# Nanobody mutations against a bS18 alanine N-acetyltransferase

The target was [ribosomal protein bS18]-alanine N-acetyltransferase from Bacillota.

Target sequence: MLLDDIDEVYDLETHCFPQPWSKATFISELEENHLAEYLVLRDGERILGYTGTWIILDEAHITTLAITPELRQRGLGETLLKALMHLAAKKGVVKYTLEVRVSNYPARKLYEKCGFVVKGIRKKYYRDEDAYIMWKDLI

Starting nanobody, numbered sequentially like the target: DVQLVESGGGVVQPGGSLRLSCVASGYIPSFYEMGWYRQAPGKEREKVAHINGGGSTYYADSAKGRFTISRDESKNTVYLQMNSLRPEDTAAYYCRALNLPARLDYWGQGTLVTVSS

Predicted starting complex, target first:
């Protein structure tokens, strides 16, 4: 993800999330957060999705995964997540973690398919809903 | 649920110092971005500083070199040390906790800082 992508990424963010990140947040993550890594998924010049992570030592926290609503459930989320995890593995990451809404069955199934396992629960993490805490160990 | 309570505001002379504190209640994961914002009368709320879960800090140009943000995870507290205060620093100062992955934020009620000259 590059600074020139932010306008299109922000547009997609507003279609994916009721409380979107701001453009300033995306800029801050790219320029100021040296732990952050972000990828975009393109079809030609069109951005179809994006994902990001924070890498701390040998652990990565998956921070976002978004696919344009029209193209969901076509394997694009899996492709993008695997690309992000591969990038992180090249940087020495051996453990991955994320949070997901307990009701978000499509995302939970995607993460399970990618080798994530539920390890805990955070009550009211989303304010209106609990989160599953999921982990994937490479080794 | 998360609640944020700011303290340490007051009236100081130009060139003075204040230390703002923001105590969080409820669950605050270490990876939350914590920040300070301010709103002067008749102006929009603006970011002053933040500290992320990795300890990386950001300062607005108006705060660089004068203000220091810090975090004590054991006390669930974030601080803003404000030095060399100027009349234009007069504002209500607000603490923000940002759960970036969840796209949720929490705001305190604010603490008033007045720099009189």
């Amino acid at each position: 993800m590059l600074l020139d992508d932010i306008d299109e990424v922000y547009d997609l963010e507003t279609h994916c999330f009721p409380q979107p990140w701001s453009k300033a947040t995306f800029i801050s993550e790219l320029e100021e957060n040296h732990l952050a890594e972000y990828l975009v998924l393109r079809d030609g010049e069109r951005i179809l999705g994006y994902t990001g992570t924070w890498i701390i030592l040998d652990e990565a926290h998956i921070t976002t995964l978004a696919i344009t609503p029209e193209l969901r459930q076509r394997g694009l989320g899996e492709t993008l997540l695997k690309a992000l995890m591969h990038l992180a593995a090249k940087k020495g990451v051996v453990k991955y973690t994320l949070e997901v809404r307990v009701s978000n069955y499509p995302a939970r199934k995607l993460y399970e398919k990618c080798g994530f396992v539920v390890k805990g629960i955070r009550k009211k993490y989303y304010r209106d809903e609990d989160a599953y805490i999921m982990w994937k160990d490479l080794i | 649920d998360v609640q944020l309570v700011e303290s340490g505001g007051g009236v100081v002379q130009p060139g003075g110092s204040l230390r703002l504190s923001c105590v969080a209640s409820g669950y605050i994961p270490s990876f939350y971005e914590m920040g300070w914002y301010r709103q002067a009368p008749g102006k929009e709320r603006e970011k002053v500083a933040h500290i992320n879960g990795g300890g990386s800090t950001y300062y607005a140009d108006s705060a660089k070199g004068r203000f220091t943000i810090s975090r004590d995870e054991s006390k669930n507290t974030v601080y803003l040390q404000m030095n060399s205060l100027r009349p234009e620093d007069t504002a209500a100062y607000y603490c923000r906790a940002l759960n970036l992955p969840a796209r949720l934020d929490y705001w305190g009620q604010g603490t008033l800082v007045t720099v009189s000259s």

All structures and binding outcomes described here were predicted by computation, not measured.

## 1. Pro101 to Arg

Mutating Pro101 to Arg in CDR3 left predicted binding about the same, and the starting design remained the parent. Arginine kept proline's packing against target Trp54 and Thr63, adding a hydrogen bond to His61 and a salt bridge with Glu99. Its positive charge near target Arg122, and the loss of binder Phe31's contact with His61, may have offset these gains.

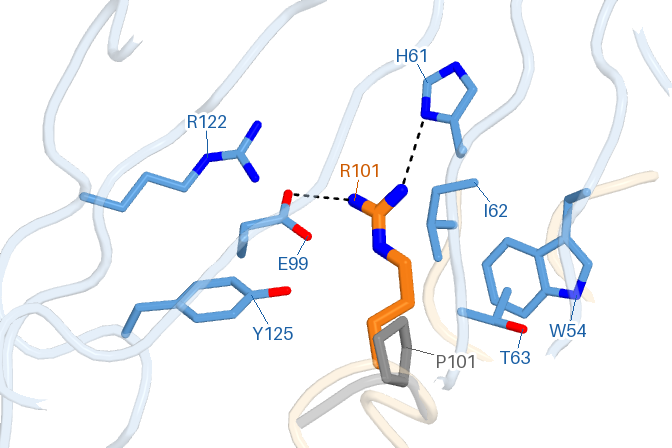
Binder Pro101 to Arg beside target Trp54, Thr63, Glu99 and Arg122, with the old side chain gray, the new one orange and target residues blue. Here and below, any dashes link polar atoms that lie close in one sampled model; the description keeps to bonds found in a majority of the models.

## 2. Phe31 to Trp and Leu98 to Gln

The modelled interface improved with Phe31 to Trp in CDR1 and Leu98 to Gln in CDR3, and both were carried forward. Trp31 still lay against target Trp54 and His61 but gave up Tyr125, which binder Tyr27 picked up. Binder Leu100 lost contact with target Glu29. Neither residue at position 98 touched the target consistently, and the gain could not be assigned to either mutation.

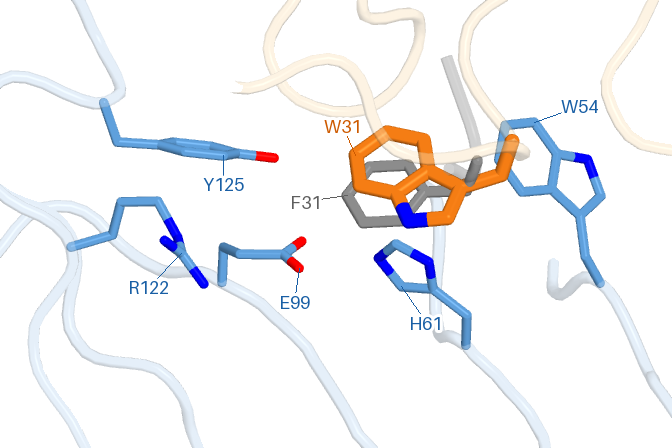
Binder Phe31 to Trp near target Trp54, His61 and Tyr125.

## 3. Trp31 to Tyr and Ser56 to Gly

Combining Trp31 to Tyr with Ser56 to Gly in CDR2 made binding more likely, by the model, and gave the next parent. Tyr31 retained target Trp54 and His61, reached Ile56 and hydrogen-bonded to His61. Binder position 56 only grazed the target before and after. Binder Tyr32 gained packing against target Trp54 and a hydrogen bond to Tyr125, while binder Asn52 bonded to the target's Glu32 backbone. Either mutation could have allowed this closer fit.

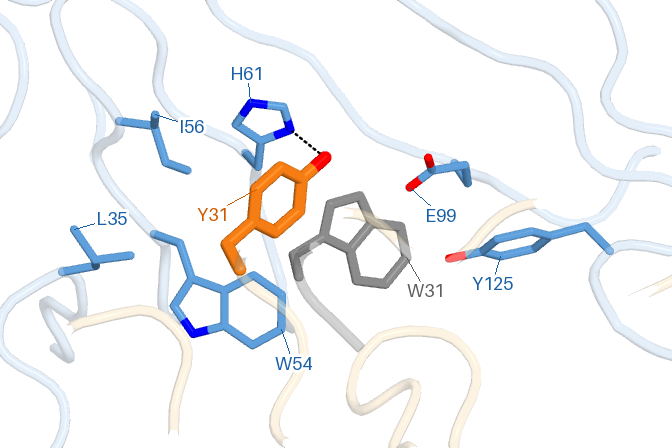
Binder Trp31 to Tyr near target Trp54, Ile56 and His61.

## 4. Tyr31 to Lys

Tyr31 to Lys was expected to help, and this candidate became the parent. Like tyrosine, lysine lay against target Trp54, Ile56 and His61 and hydrogen-bonded to His61. Its long aliphatic stem and polar tip can fill both roles, but the unchanged contacts did not explain the gain.

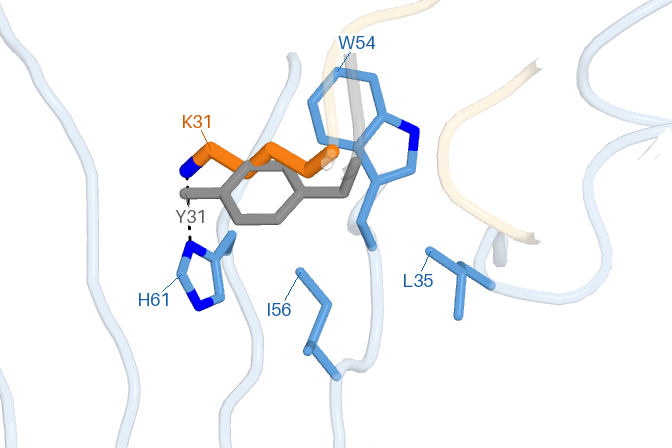
Binder Tyr31 to Lys beside target Leu35, Trp54, Ile56 and His61.

## 5. Gly53 to Glu

With Gly53 to Glu in CDR2, the modelled interface deteriorated sharply, so the parent was kept. Glycine had only brushed target Leu35, whereas glutamate pressed against Trp54 and brought negative charge near Glu29. Binder Lys31 lost target Trp54, and binder Tyr27 lost Arg122 and Tyr125. Added bulk probably displaced CDR1, with repulsion a possible further cost.

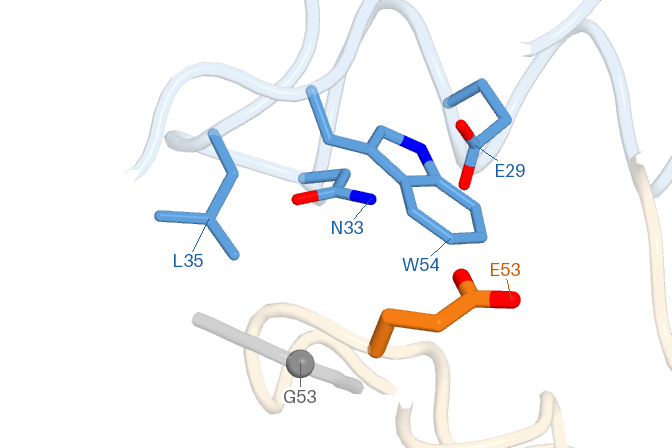
Binder Gly53 to Glu near target Glu29, Leu35 and Trp54.

## 6. Tyr27 to Val

The candidate carrying Tyr27 to Val in CDR1 was far less likely to bind, by the model, and was discarded. Tyrosine had rested against target Arg122 and Tyr125, while the short valine made no lasting contact. Binder Ile28 took over those partners, but binder Lys31 left target Trp54, Ile56 and His61 for Glu99. The aromatic ring seemed to hold the loop in register.

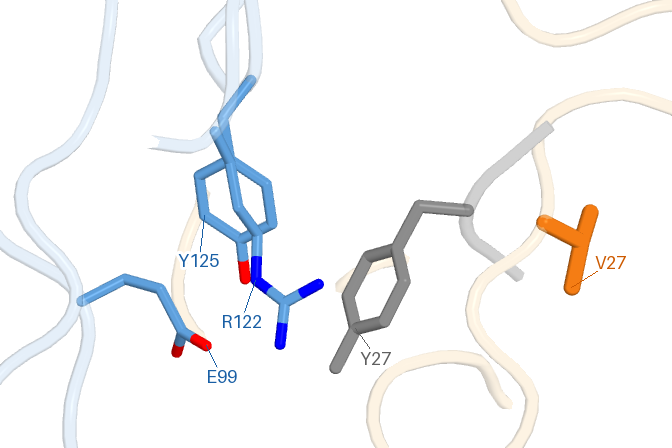
Binder Tyr27 to Val near target Glu99, Arg122 and Tyr125.

## 7. Pro101 to Lys

Pro101 to Lys was expected to hurt greatly and was not kept. Lysine preserved packing with target Trp54 and Thr63 and formed a salt bridge with Glu99. However, binder Lys31 lost target Trp54 and sat near the like-charged Arg122, while binder Tyr27 lost Arg122 and Tyr125. Arginine had been tolerated here when binder position 31 was phenylalanine, so the penalty may have reflected two lysines crowding one region.

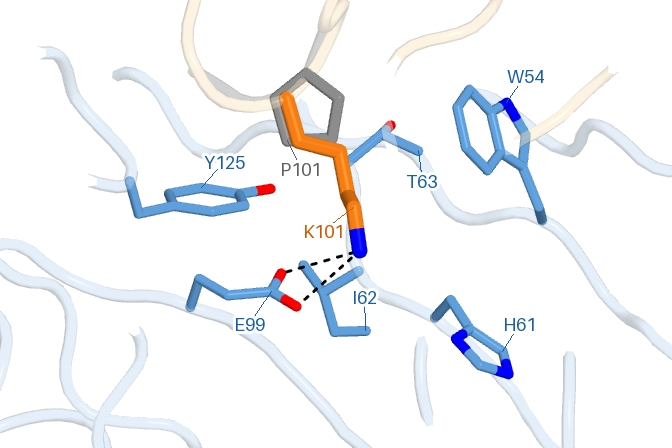
Binder Pro101 to Lys near target Trp54, Thr63 and Glu99.

## 8. Ala102 to Tyr

Mutating Ala102 to Tyr in CDR3 made the modelled interface much worse, and the parent stood. Alanine had fitted against target Tyr125 and Tyr126. Tyrosine instead touched target Ala131 and made a backbone hydrogen bond to target Arg101. The nanobody shifted, gaining contacts with target Ser22 and Thr25 while binder Tyr32 lost Trp54 and Tyr125. The ring was probably too large for alanine's place.

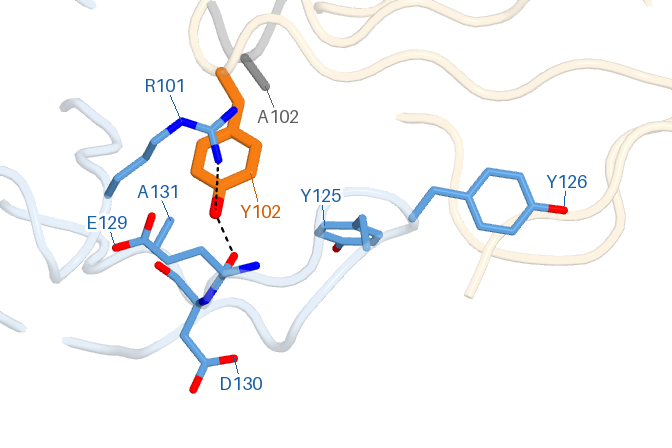
Binder Ala102 to Tyr near target Arg101, Tyr125, Tyr126 and Ala131.

## 9. Gly53 to Val

By the model, Gly53 to Val made binding far less likely, and it was dropped. Valine contacted target Trp54, as glutamate had, and binder Tyr27 again lost target Arg122 and Tyr125. Binder Lys31 gave up target Ile56 and formed a salt bridge with Glu99. Since valine is uncharged, bulk or lost backbone flexibility seemed the likelier problem at this position.

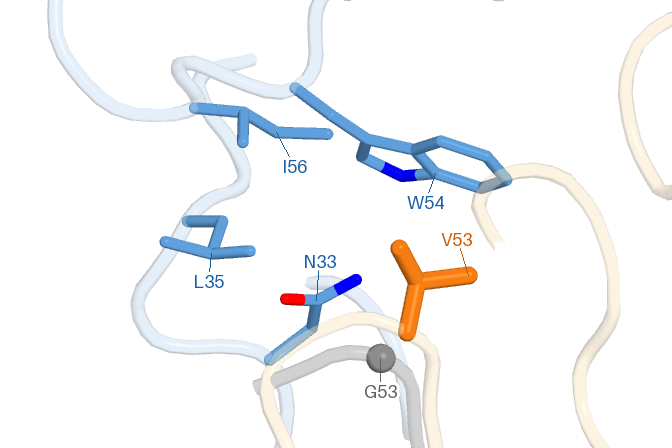
Binder Gly53 to Val near target Leu35, Trp54 and Ile56.

## 10. Gly53 to Arg and Asp105 to Tyr

Together, Gly53 to Arg and the CDR3 mutation Asp105 to Tyr were expected to hurt substantially, and neither was retained. Arg53 lay against target Leu35 and Trp54. Tyr105 kept aspartate's backbone hydrogen bond to target Arg127 and added a bond to the Pro20 backbone. Binder Lys31 lost target Ile56 and His61. This fitted crowding at position 53, although Tyr105's effect was not isolated.

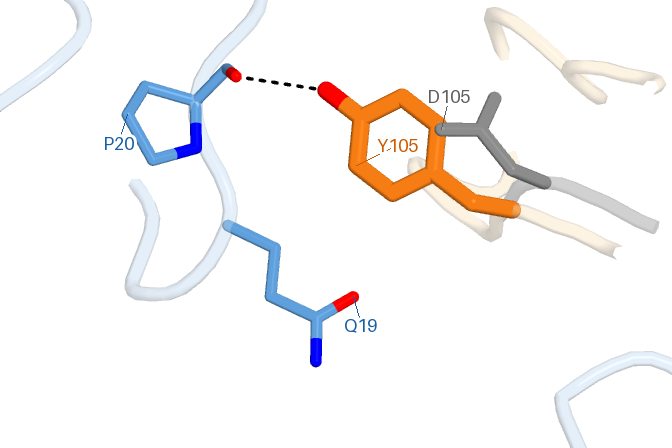
Binder Asp105 to Tyr beside target Gln19 and Pro20.

## 11. Gly53 to Met and Leu100 to Arg

The modelled interface deteriorated markedly with Gly53 to Met and Leu100 to Arg in CDR3, leaving the parent in place. Arg100 kept leucine's contacts with target Trp21, Thr25, Glu29 and Trp54, adding a hydrogen bond to Ser28 and a salt bridge with Glu29. Met53 lay against target Trp54 and Ile56, while binder Lys31 lost Ile56 and binder Tyr27 lost Arg122 and Tyr125. Those losses resembled the single mutations of Gly53, so Arg100's own value remained unknown.

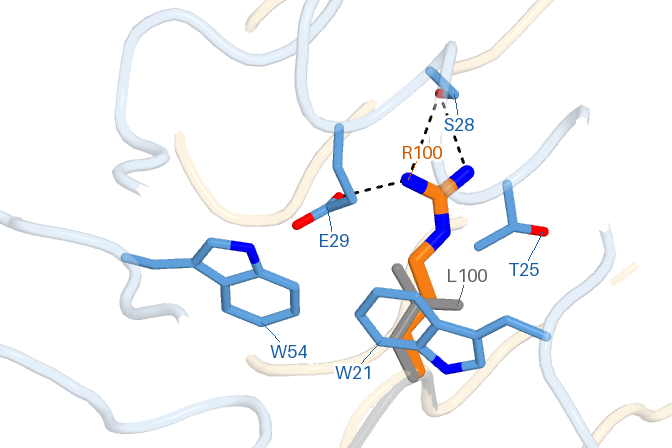
Binder Leu100 to Arg near target Trp21, Thr25, Ser28, Glu29 and Trp54.

## 12. Tyr27 to Leu and Tyr32 to Asn

Tyr27 to Leu with Tyr32 to Asn, both in CDR1, made binding less likely, by the model, and the pair was set aside. Neither replacement held steady contact, so Tyr27's packing with target Arg122 and Tyr125 disappeared, as did Tyr32's interactions with Trp54 and Tyr125. Binder Lys31 traded target Ile56 and His61 for a salt bridge with Glu99. The smaller side chains apparently could not replace the rings.

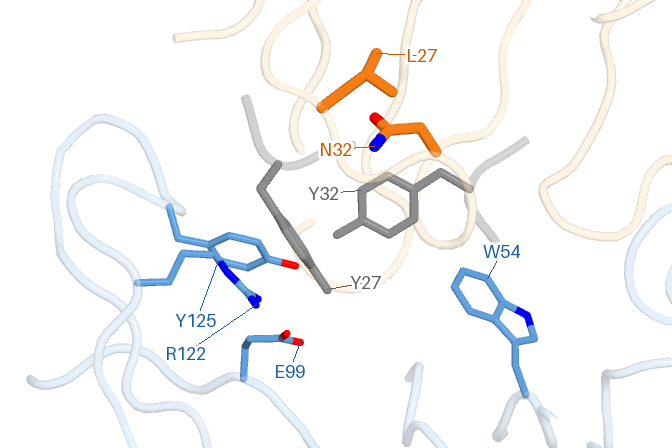
Binder Tyr27 to Leu and Tyr32 to Asn near target Trp54, Arg122 and Tyr125.

## 13. Asn52 to Thr

Asn52 to Thr in CDR2 was expected to hurt considerably, and the parent was retained. Asparagine had hydrogen-bonded to the backbone of target Glu32 and touched Asn33, whereas threonine merely packed against both. Binder Gly54's backbone bond moved from target His34 to Asn33, and binder Glu33 and His50 bonded to target Ser28. The shorter, branched side chain probably could not preserve the loop's alignment.

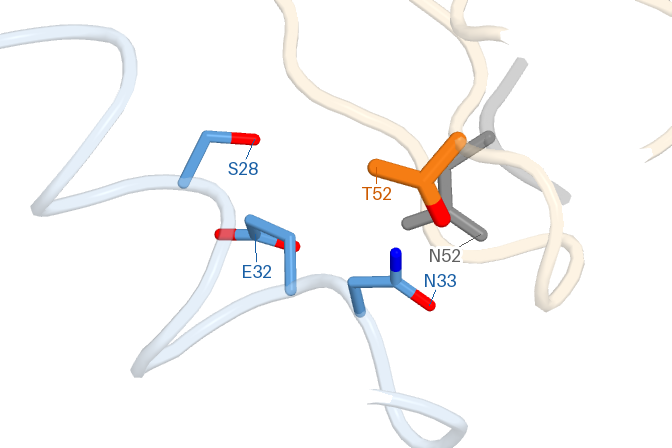
Binder Asn52 to Thr near target Ser28, Glu32 and Asn33.

## 14. Ala102 to Met and Arg103 to Ala

A candidate with Ala102 to Met and Arg103 to Ala in CDR3 was much less likely to bind, by the model, and was not pursued. It could not be placed reliably on the target, so its contacts were unknown. In the parent, Arg103 formed a salt bridge with target Glu13, hydrogen-bonded to Thr64 and lay along Phe17, Gln19 and Trp21. Removing that anchor, enlarging position 102, or both could have been responsible.

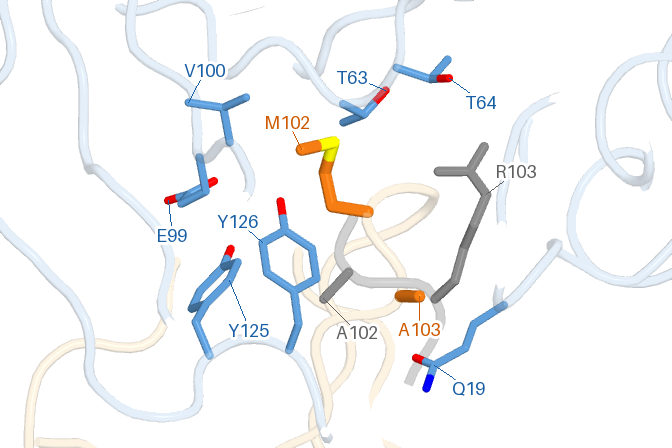
Binder Ala102 to Met and Arg103 to Ala with target Gln19, Thr64, Tyr125 and Tyr126.

## 15. Tyr32 to Asn and Arg103 to Lys

Pairing Tyr32 to Asn with Arg103 to Lys caused a large deterioration in the modelled interface, and the parent remained. Lys103 kept target Glu13, Phe17 and Trp21 but lost Gln19 and the hydrogen bond to Thr64, suggesting that charge alone did not replace arginine's broad guanidinium group. Asn32 touched target Trp54 without bonding to Tyr125, and binder Lys31 lost target His61. The two mutations' effects could not be separated.

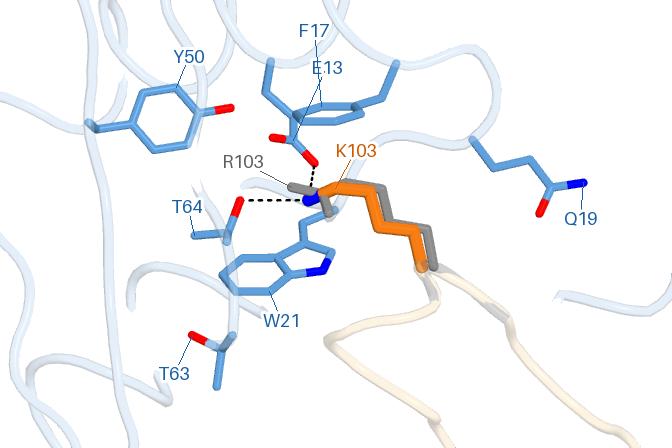
Binder Arg103 to Lys near target Glu13, Phe17, Gln19, Trp21 and Thr64.

## Best design and target preferences

Candidate 4 was best overall, carrying Phe31 to Lys, Ser56 to Gly and Leu98 to Gln. Its interface was confidently modelled, and it was predicted to be far more likely to bind than the starting design.

Its sequence: DVQLVESGGGVVQPGGSLRLSCVASGYIPSKYEMGWYRQAPGKEREKVAHINGGGGTYYADSAKGRFTISRDESKNTVYLQMNSLRPEDTAAYYCRAQNLPARLDYWGQGTLVTVSS

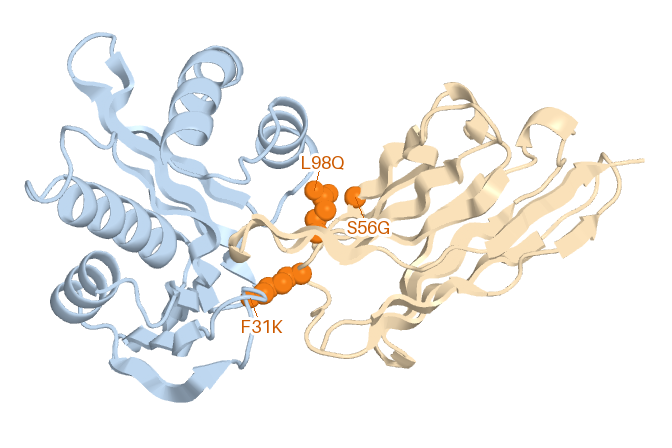
The final complex, with the target pale blue, the binder pale orange and side chains differing from the start as orange spheres.

In CDR3, the predictions favored keeping Arg103 against target Glu13, Phe17, Trp21 and Thr64, a small Ala102 beside target Tyr125 and Tyr126, and Pro101 against target Trp54 and Thr63. Binder Leu100 covered target Trp21 and Trp54. Binder Asn99 and residues 104 to 106, along target Tyr125 to Arg127, also contributed contacts but were not tested individually.

In CDR1, they favored tyrosines at 27 and 32, against target Arg122, Tyr125 and Trp54, and a long, polar-tipped Lys31 spanning target Trp54, Ile56 and His61. In CDR2, they favored Asn52 for its bond to the target's Glu32 backbone, and glycine at 53.

They disfavored bulk at binder positions 53 and 102, shrinking the CDR1 tyrosines, and lysine at 101 alongside Lys31. New salt bridges to target Glu99 never accompanied a predicted improvement and came with lost packing elsewhere.